# Fitting a helical minibinder to a DUF4440 protein

The binder covers a patch of strands, with an adjoining helix and loops, on a bacterial DUF4440 domain-containing protein. Its third helix makes most of the contacts, and its fourth reaches one edge. All structures and binding effects here are computed, not measured, so they may be mistaken.

Target: MEQTIIDLSKNKWDWMRERRLEELSNLFHEKAVFVHMGATFSKNEELDVLKSGSILYKNADIQETSVQIIGSTAILLNKIRLVAVVGGNEVTNPFVVTEVYVLQEDQWKLGSMSFTKLLVP

Starting binder: SADELRRFFRDAGDPDLLRAFEAALRSGSPDDVEIFLLHLIRFAKRNGISPEEIKRLIDAFFEILENR

A model of the two together, with the target as the first chain:
Amino acid sequence: MEQTIIDLSKNKWDWMRERRLEELSNLFHEKAVFVHMGATFSKNEELDVLKSGSILYKNADIQETSVQIIGSTAILLNKIRLVAVVGGNEVTNPFVVTEVYVLQEDQWKLGSMSFTKLLVP
Amino acid sequence: SADELRRFFRDAGDPDLLRAFEAALRSGSPDDVEIFLLHLIRFAKRNGISPEEIKRLIDAFFEILENR
Repeated sequence: MEQTIIDLSKNKWDWMRERRLEELSNLFHEKAVFVHMGATFSKNEELDVLKSGSILYKNADIQETSVQIIGSTAILLNKIRLVAVVGGNEVTNPFVVTEVYVLQEDQWKLGSMSFTKLLVP
Repeated sequence: SADELRRFFRDAGDPDLLRAFEAALRSGSPDDVEIFLLHLIRFAKRNGISPEEIKRLIDAFFEILENR
């Protein structure tokens, strides 16, 4: 069960890098919210920024992963080093990324993703 | 110009965007610039601003930042 969430998260990072919008749309819950360093995006806004290239996820180096299964909710934390392009501006950031998955109709859907920048290595 | 963009963002009714803009202009730091760009992109998507116009706003911001 925990390994299923870990594998799903790894696939999600690949799909984000490759801009596989159909796969991401199927993974994202319709009510999903994404927090980018304090700016909250809806599911459609997140997909639109990938579609337009306003945000590109070039490389996510996953350094540590933890998972907590709480009933029908899974909370995954990824410590990553992310290379991204934001509005044409390439940035590299150390994050802990919180990913919240909810079990719906026997499928795990991503309900939330939040990027928390590490202020200390 | 910086004053024109500041007025535009002030009138936009998005106080987080305005605060992020001012912080990025004041500091010039990569973090503040990234936060501003994220708020700008979100604002633009919510207001139906085209990708081409988003790019023009971003280019104008960086020109202002370079010359401040």

## The middle of the third helix

The first mutant combines L38Y and A60E. Binder L38 rests on target H36, M37 and V86, while A60 has no lasting contact. This binder is predicted to stick better than the start, and both substitutions carry forward. Y38 also reaches target F41 and I55, so fuller packing may help, though the surface change to E60 could contribute.

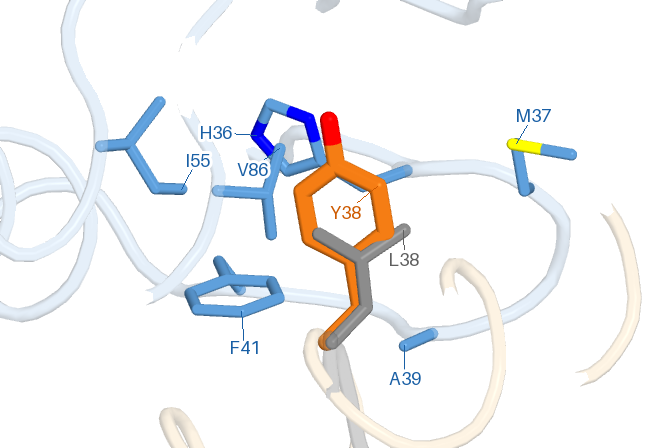
L38Y beside target H36, M37, F41, I55 and V86, with the old side chain gray, the new one orange and target residues blue. In every panel, a dashed line is a polar contact in that particular model; the discussion ignores those that don't recur across predictions.

Next come I35M, where isoleucine touches target M37, and L37K, where leucine lies against target V86 and N89. Together they weaken predicted binding. K37 hydrogen-bonds to N89 and the V86 backbone, but M35 only grazes M37. The new bonds may not repay the lost hydrophobic packing.

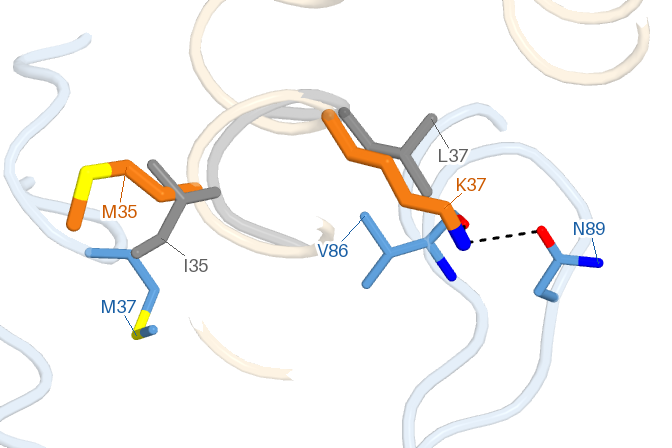
L37K and I35M with target M37, V86 and N89.

H39T and R42Y replace a histidine touching target A39 and an arginine that meets target F41 and hydrogen-bonds to the T40 backbone. The computed variant should bind far less tightly than the best design so far. T39 loses contact, and Y42 packs against the strand without that bond. Binder R46 loses its own bond to T40, suggesting a disrupted polar anchor.

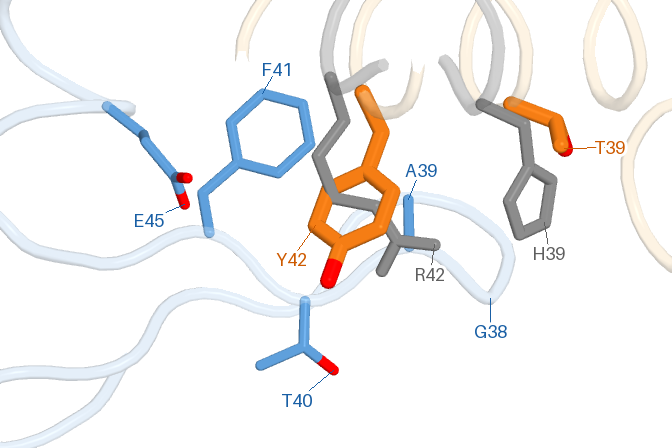
R42Y and H39T near target A39, T40 and F41.

L37F and Y38E alter the leucine on target V86 and N89 and the tyrosine spanning target H36 to V86. This binder is predicted to stick far worse, with no reliable placement. Burying a carboxylate among nonpolar side chains is a plausible cause.

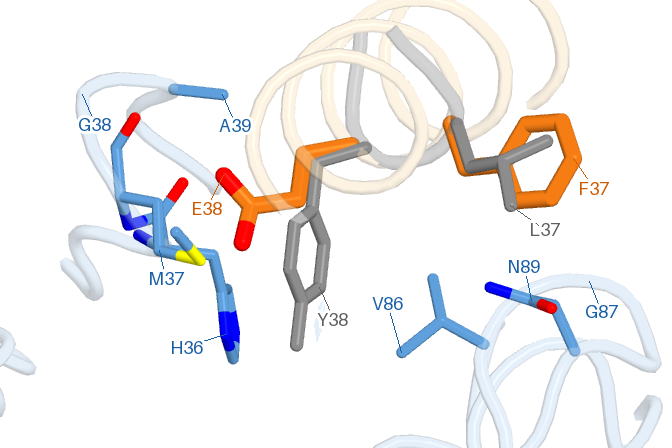
Y38E and L37F laid onto the earlier pose, near target H36, M37, V86 and N89.

I41R changes an isoleucine nestled against target V49, S54 and V86. It makes predicted binding much weaker, and the docking becomes uncertain. A long, charged side chain probably fits poorly between the valines.

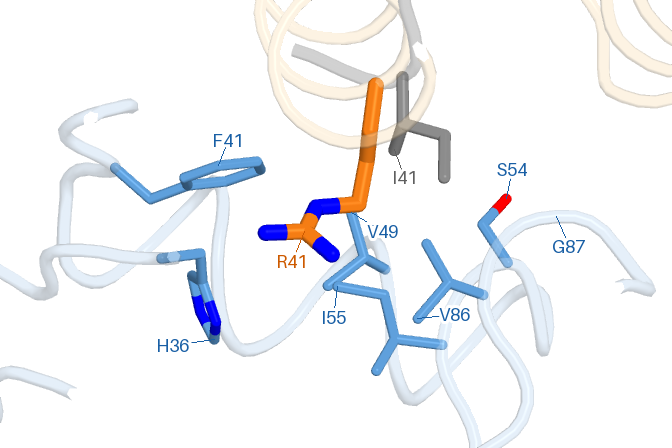
I41R laid onto the earlier pose, near target V49, S54 and V86.

Y38E returns with E34R, which replaces a glutamate that touches target M37 and V91 and hydrogen-bonds to N93. The variant is expected to bind far less tightly, again without a dependable pose. Y38E is a recurring suspect, although R34 could also be repelled by target K117.

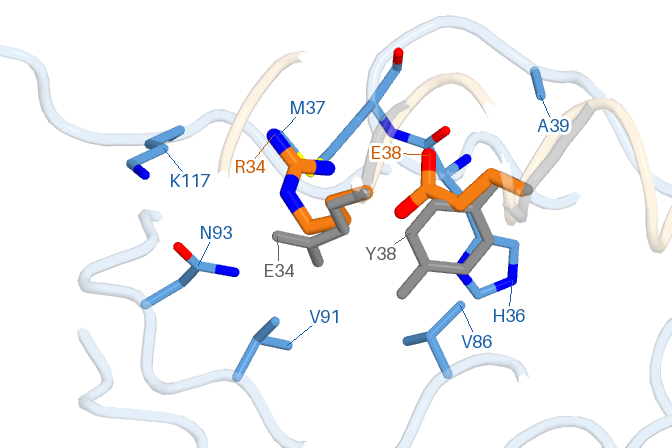
Y38E and E34R laid onto the earlier pose, near target M37, N93 and K117.

## Around the target's loops

L37I and I58A change binder residues covering target V86 and N89, and target G87, respectively. The modelled binder sticks worse than the best design so far. I37 no longer reaches N89 and A58 hardly meets G87, which likely leaves this edge underpacked.

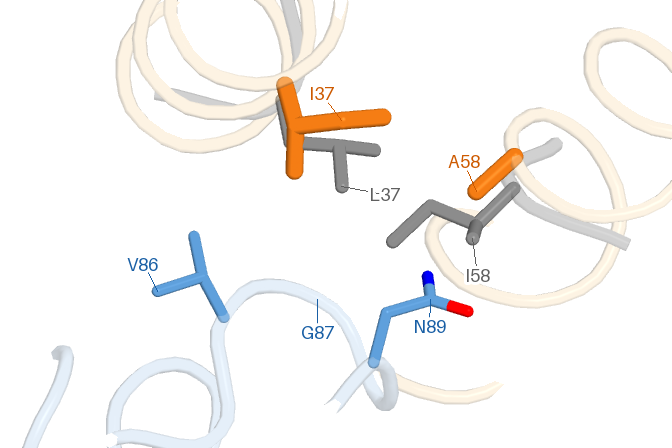
L37I and I58A beside target V86, G87 and N89.

Y38L undoes the tyrosine's extension to target F41 and I55, while H39Q replaces the histidine on target A39. The pair leaves predicted binding about the same and is not kept. Q39 skims target G38 and A39, and binder I41 now touches target F41, perhaps compensating. Tyrosine therefore cannot take sure credit for the earlier gain.

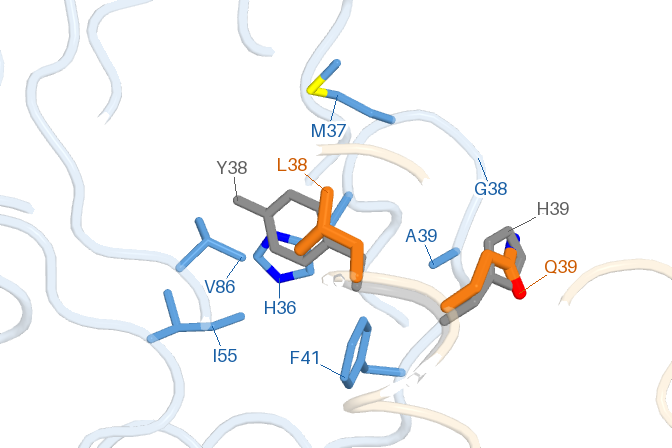
Y38L and H39Q with target H36, M37, A39, F41 and I55.

H39V changes that histidine again, alongside I54T at a position without steady target contact. The variant is expected to bind about as well, and the design stays unchanged. V39 only brushes target A39 and T54 stays clear, suggesting that the histidine contributes little.

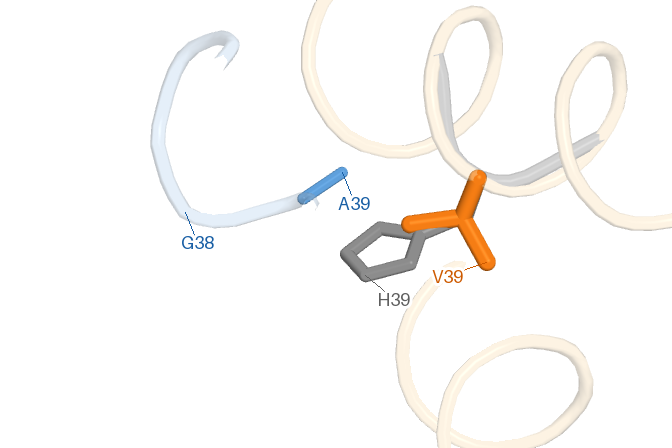
H39V next to target G38 and A39.

## Facing the target's helix

I41N puts a small amide in place of the isoleucine touching target V49, S54 and V86. This binder is predicted to stick far worse. N41 hydrogen-bonds to S54 but gives up both valines. Taken with I41R, this points to a need for nonpolar packing.

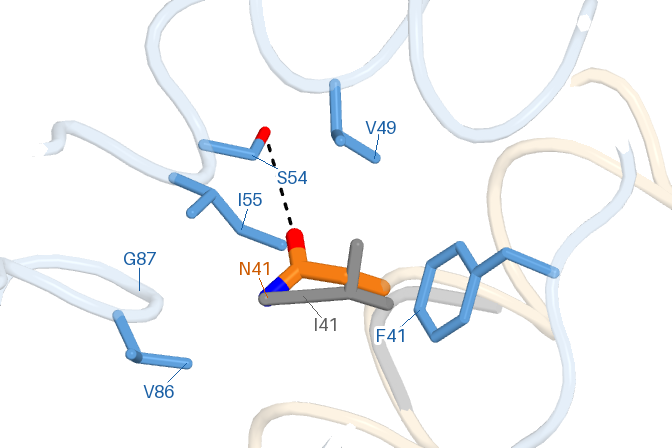
I41N among target V49, S54 and V86.

K45L removes a binder lysine that forms a salt bridge with target D48. It makes predicted binding stronger and joins the best design so far. L45 lies against target F41, E45 and V49. Covering that largely nonpolar surface probably gains more than an exposed ion pair, which must compete with water.

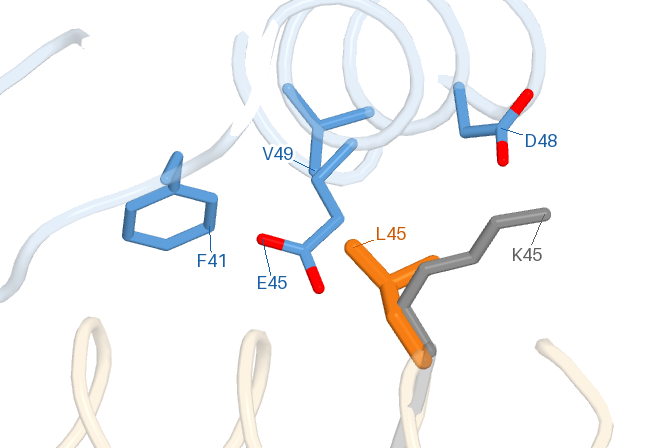
K45L with target F41, E45, D48 and V49.

R42W and R46L replace the arginines bonded to the target's T40 backbone, with R46 also forming a salt bridge to target E45. The computed variant should bind far less tightly, and no clear binding mode emerges. These hydrophobic replacements presumably cannot reproduce the arginines' polar grip.

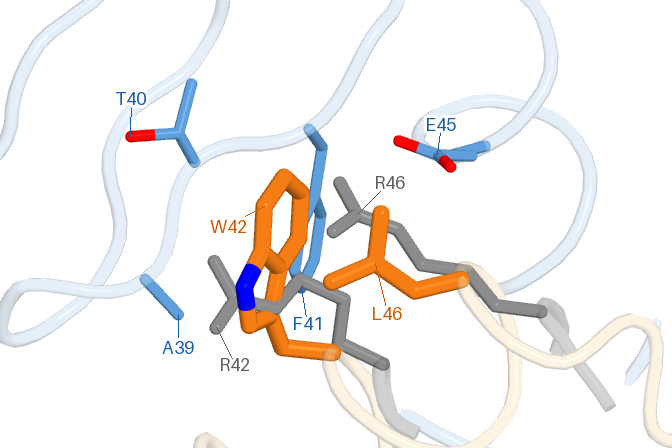
R42W and R46L near target T40, F41 and E45.

## The rim and the supporting helices

L25M and I64A, in the second and fourth helices, change residues with no sustained target contact. This binder is predicted to stick about as well and is set aside. Both replacements remain off the interface, which probably explains the tolerance.

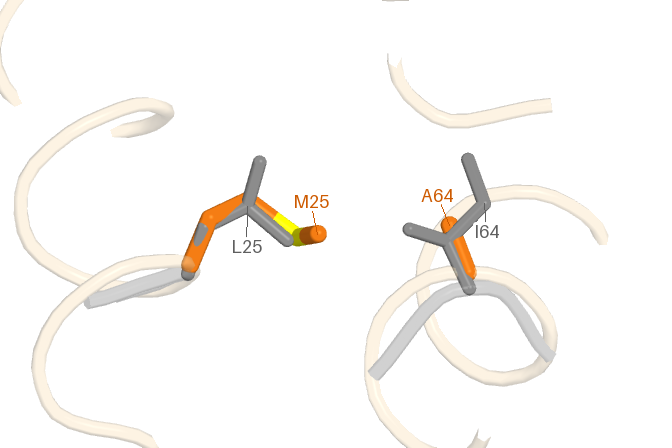
L25M and I64A, with no target residue close enough to draw.

R46Y replaces the arginine linked to target T40 and E45, and P51A a proline touching target S52. They make predicted binding much weaker. Y46 merely grazes E45, as A51 does S52, and binder D31 stops packing against target K117. Losing the arginine's polar bonds is the likelier cause, though it is not isolated.

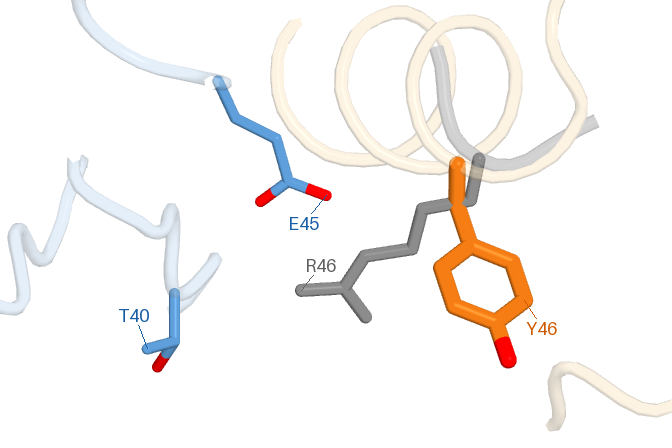
R46Y beside target T40 and E45.

E34F and Y38S exchange the glutamate bonded to target N93 and the tyrosine spread across the central patch. The variant is expected to bind far less tightly. F34 reaches target V86 and F95 but loses the hydrogen bond, while S38 touches only target H36. Extra packing at the rim apparently cannot offset these losses.

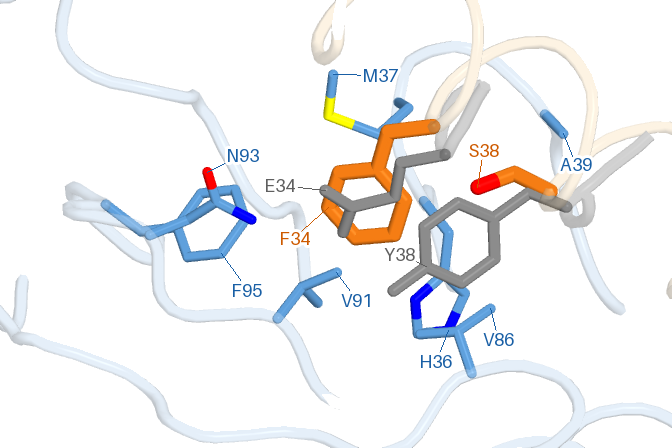
Y38S and E34F with target H36, M37, V86, N93 and F95.

E34H and R42Q replace the charged residues bonded to target N93 and T40. The modelled binder sticks far worse. Yet both hydrogen bonds survive, and H34 adds target V86, so the contacts do not explain the drop. The charges themselves may matter.

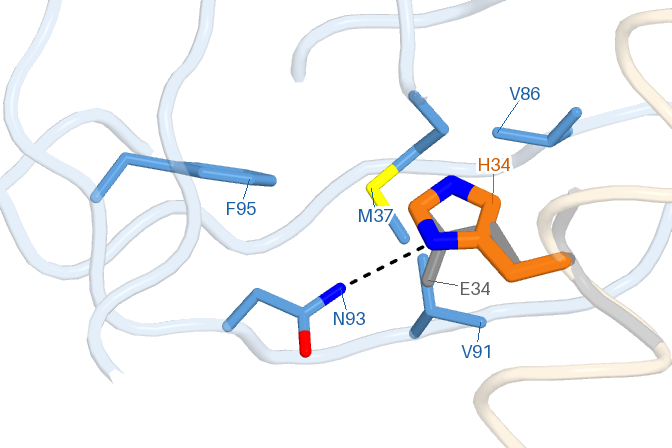
E34H near target M37, V86, V91 and N93.

E34N shortens the residue touching target M37, V91 and N93, and comes with I41N, where isoleucine now rests on target S54. Predicted binding becomes much weaker. N34 retains only V91, and N41 again hydrogen-bonds to S54. Since I41N was very costly alone, this says little about E34N.

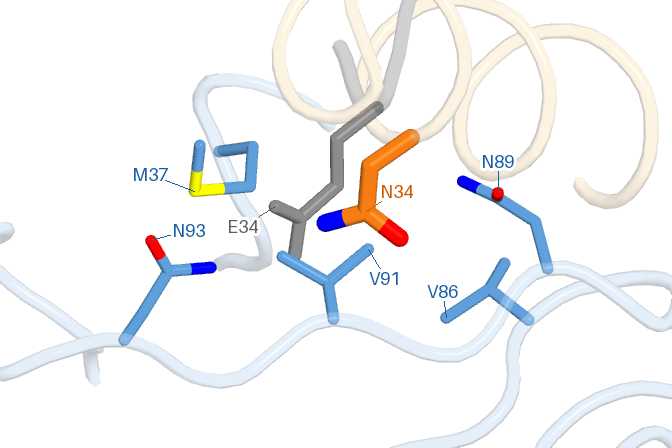
E34N near target M37, V91 and N93.

P51D and I54L change the fourth helix's proline on target S52 and its isoleucine with no steady target contact. The computed variant should bind more tightly than the best design so far, and both substitutions carry forward. D51 and L54 only brush target S52 and S54, respectively, which hardly explains the gain. The helix may simply settle better.

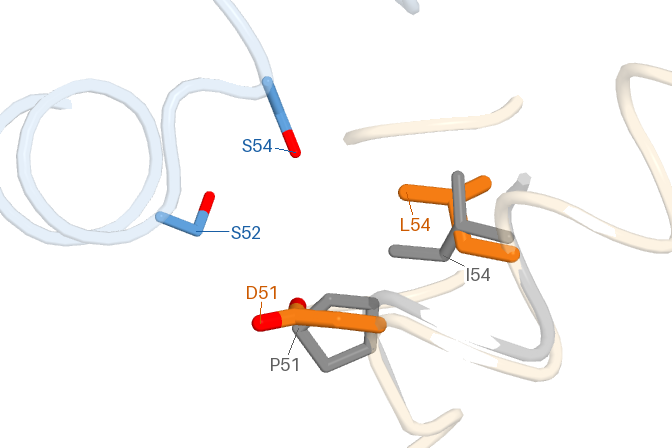
P51D and I54L beside target S52 and S54.

D31T replaces an aspartate salt-bridged to target K117, and I58V trims the residue on target G87. This binder is predicted to stick about as well, so neither is adopted. T31 hydrogen-bonds to K117, perhaps standing in for the ion pair, while V58 keeps faint contact with G87.

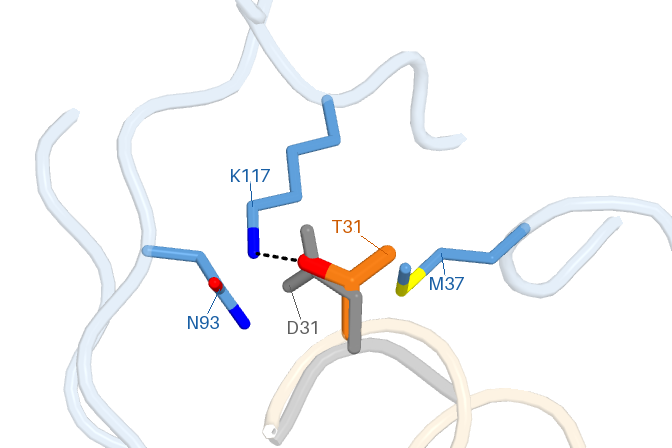
D31T with target M37, N93 and K117.

## The whole interface

The overall best carries L38Y, K45L, P51D, I54L and A60E. It is predicted to bind far better than the start, with a confidently modelled interface.

Final binder: SADELRRFFRDAGDPDLLRAFEAALRSGSPDDVEIFLYHLIRFALRNGISDEELKRLIDEFFEILENR

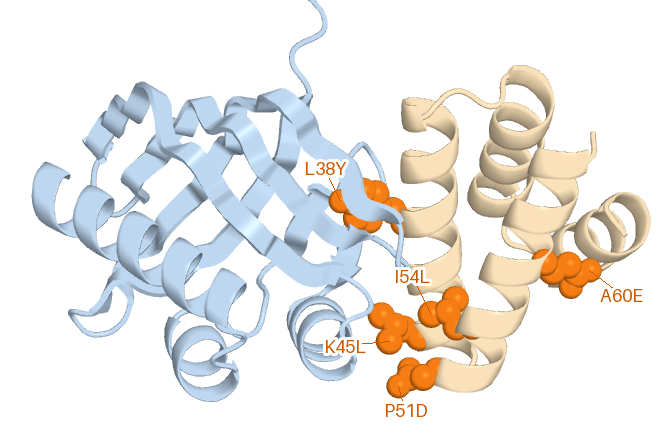
The final complex, with the target pale blue, the binder pale orange and side chains that differ from the start as orange spheres.

The predictions favor a hydrophobic stripe along the binder's third helix: leucine at 37, tyrosine or leucine at 38, isoleucine at 41 and leucine at 45, covering target M37, F41, V49 and V86. The evidence is cleanest at binder positions 41 and 45, which were changed alone.

Beside that stripe, they favor binder R42 and R46 for the target's T40 backbone and E45, and binder E34 for target N93, although these were only tested in paired substitutions. Binder positions 31 and 39 look more forgiving. The changes to avoid are charged or small polar side chains at binder positions 38 and 41, and trading the flanking charges for bulk.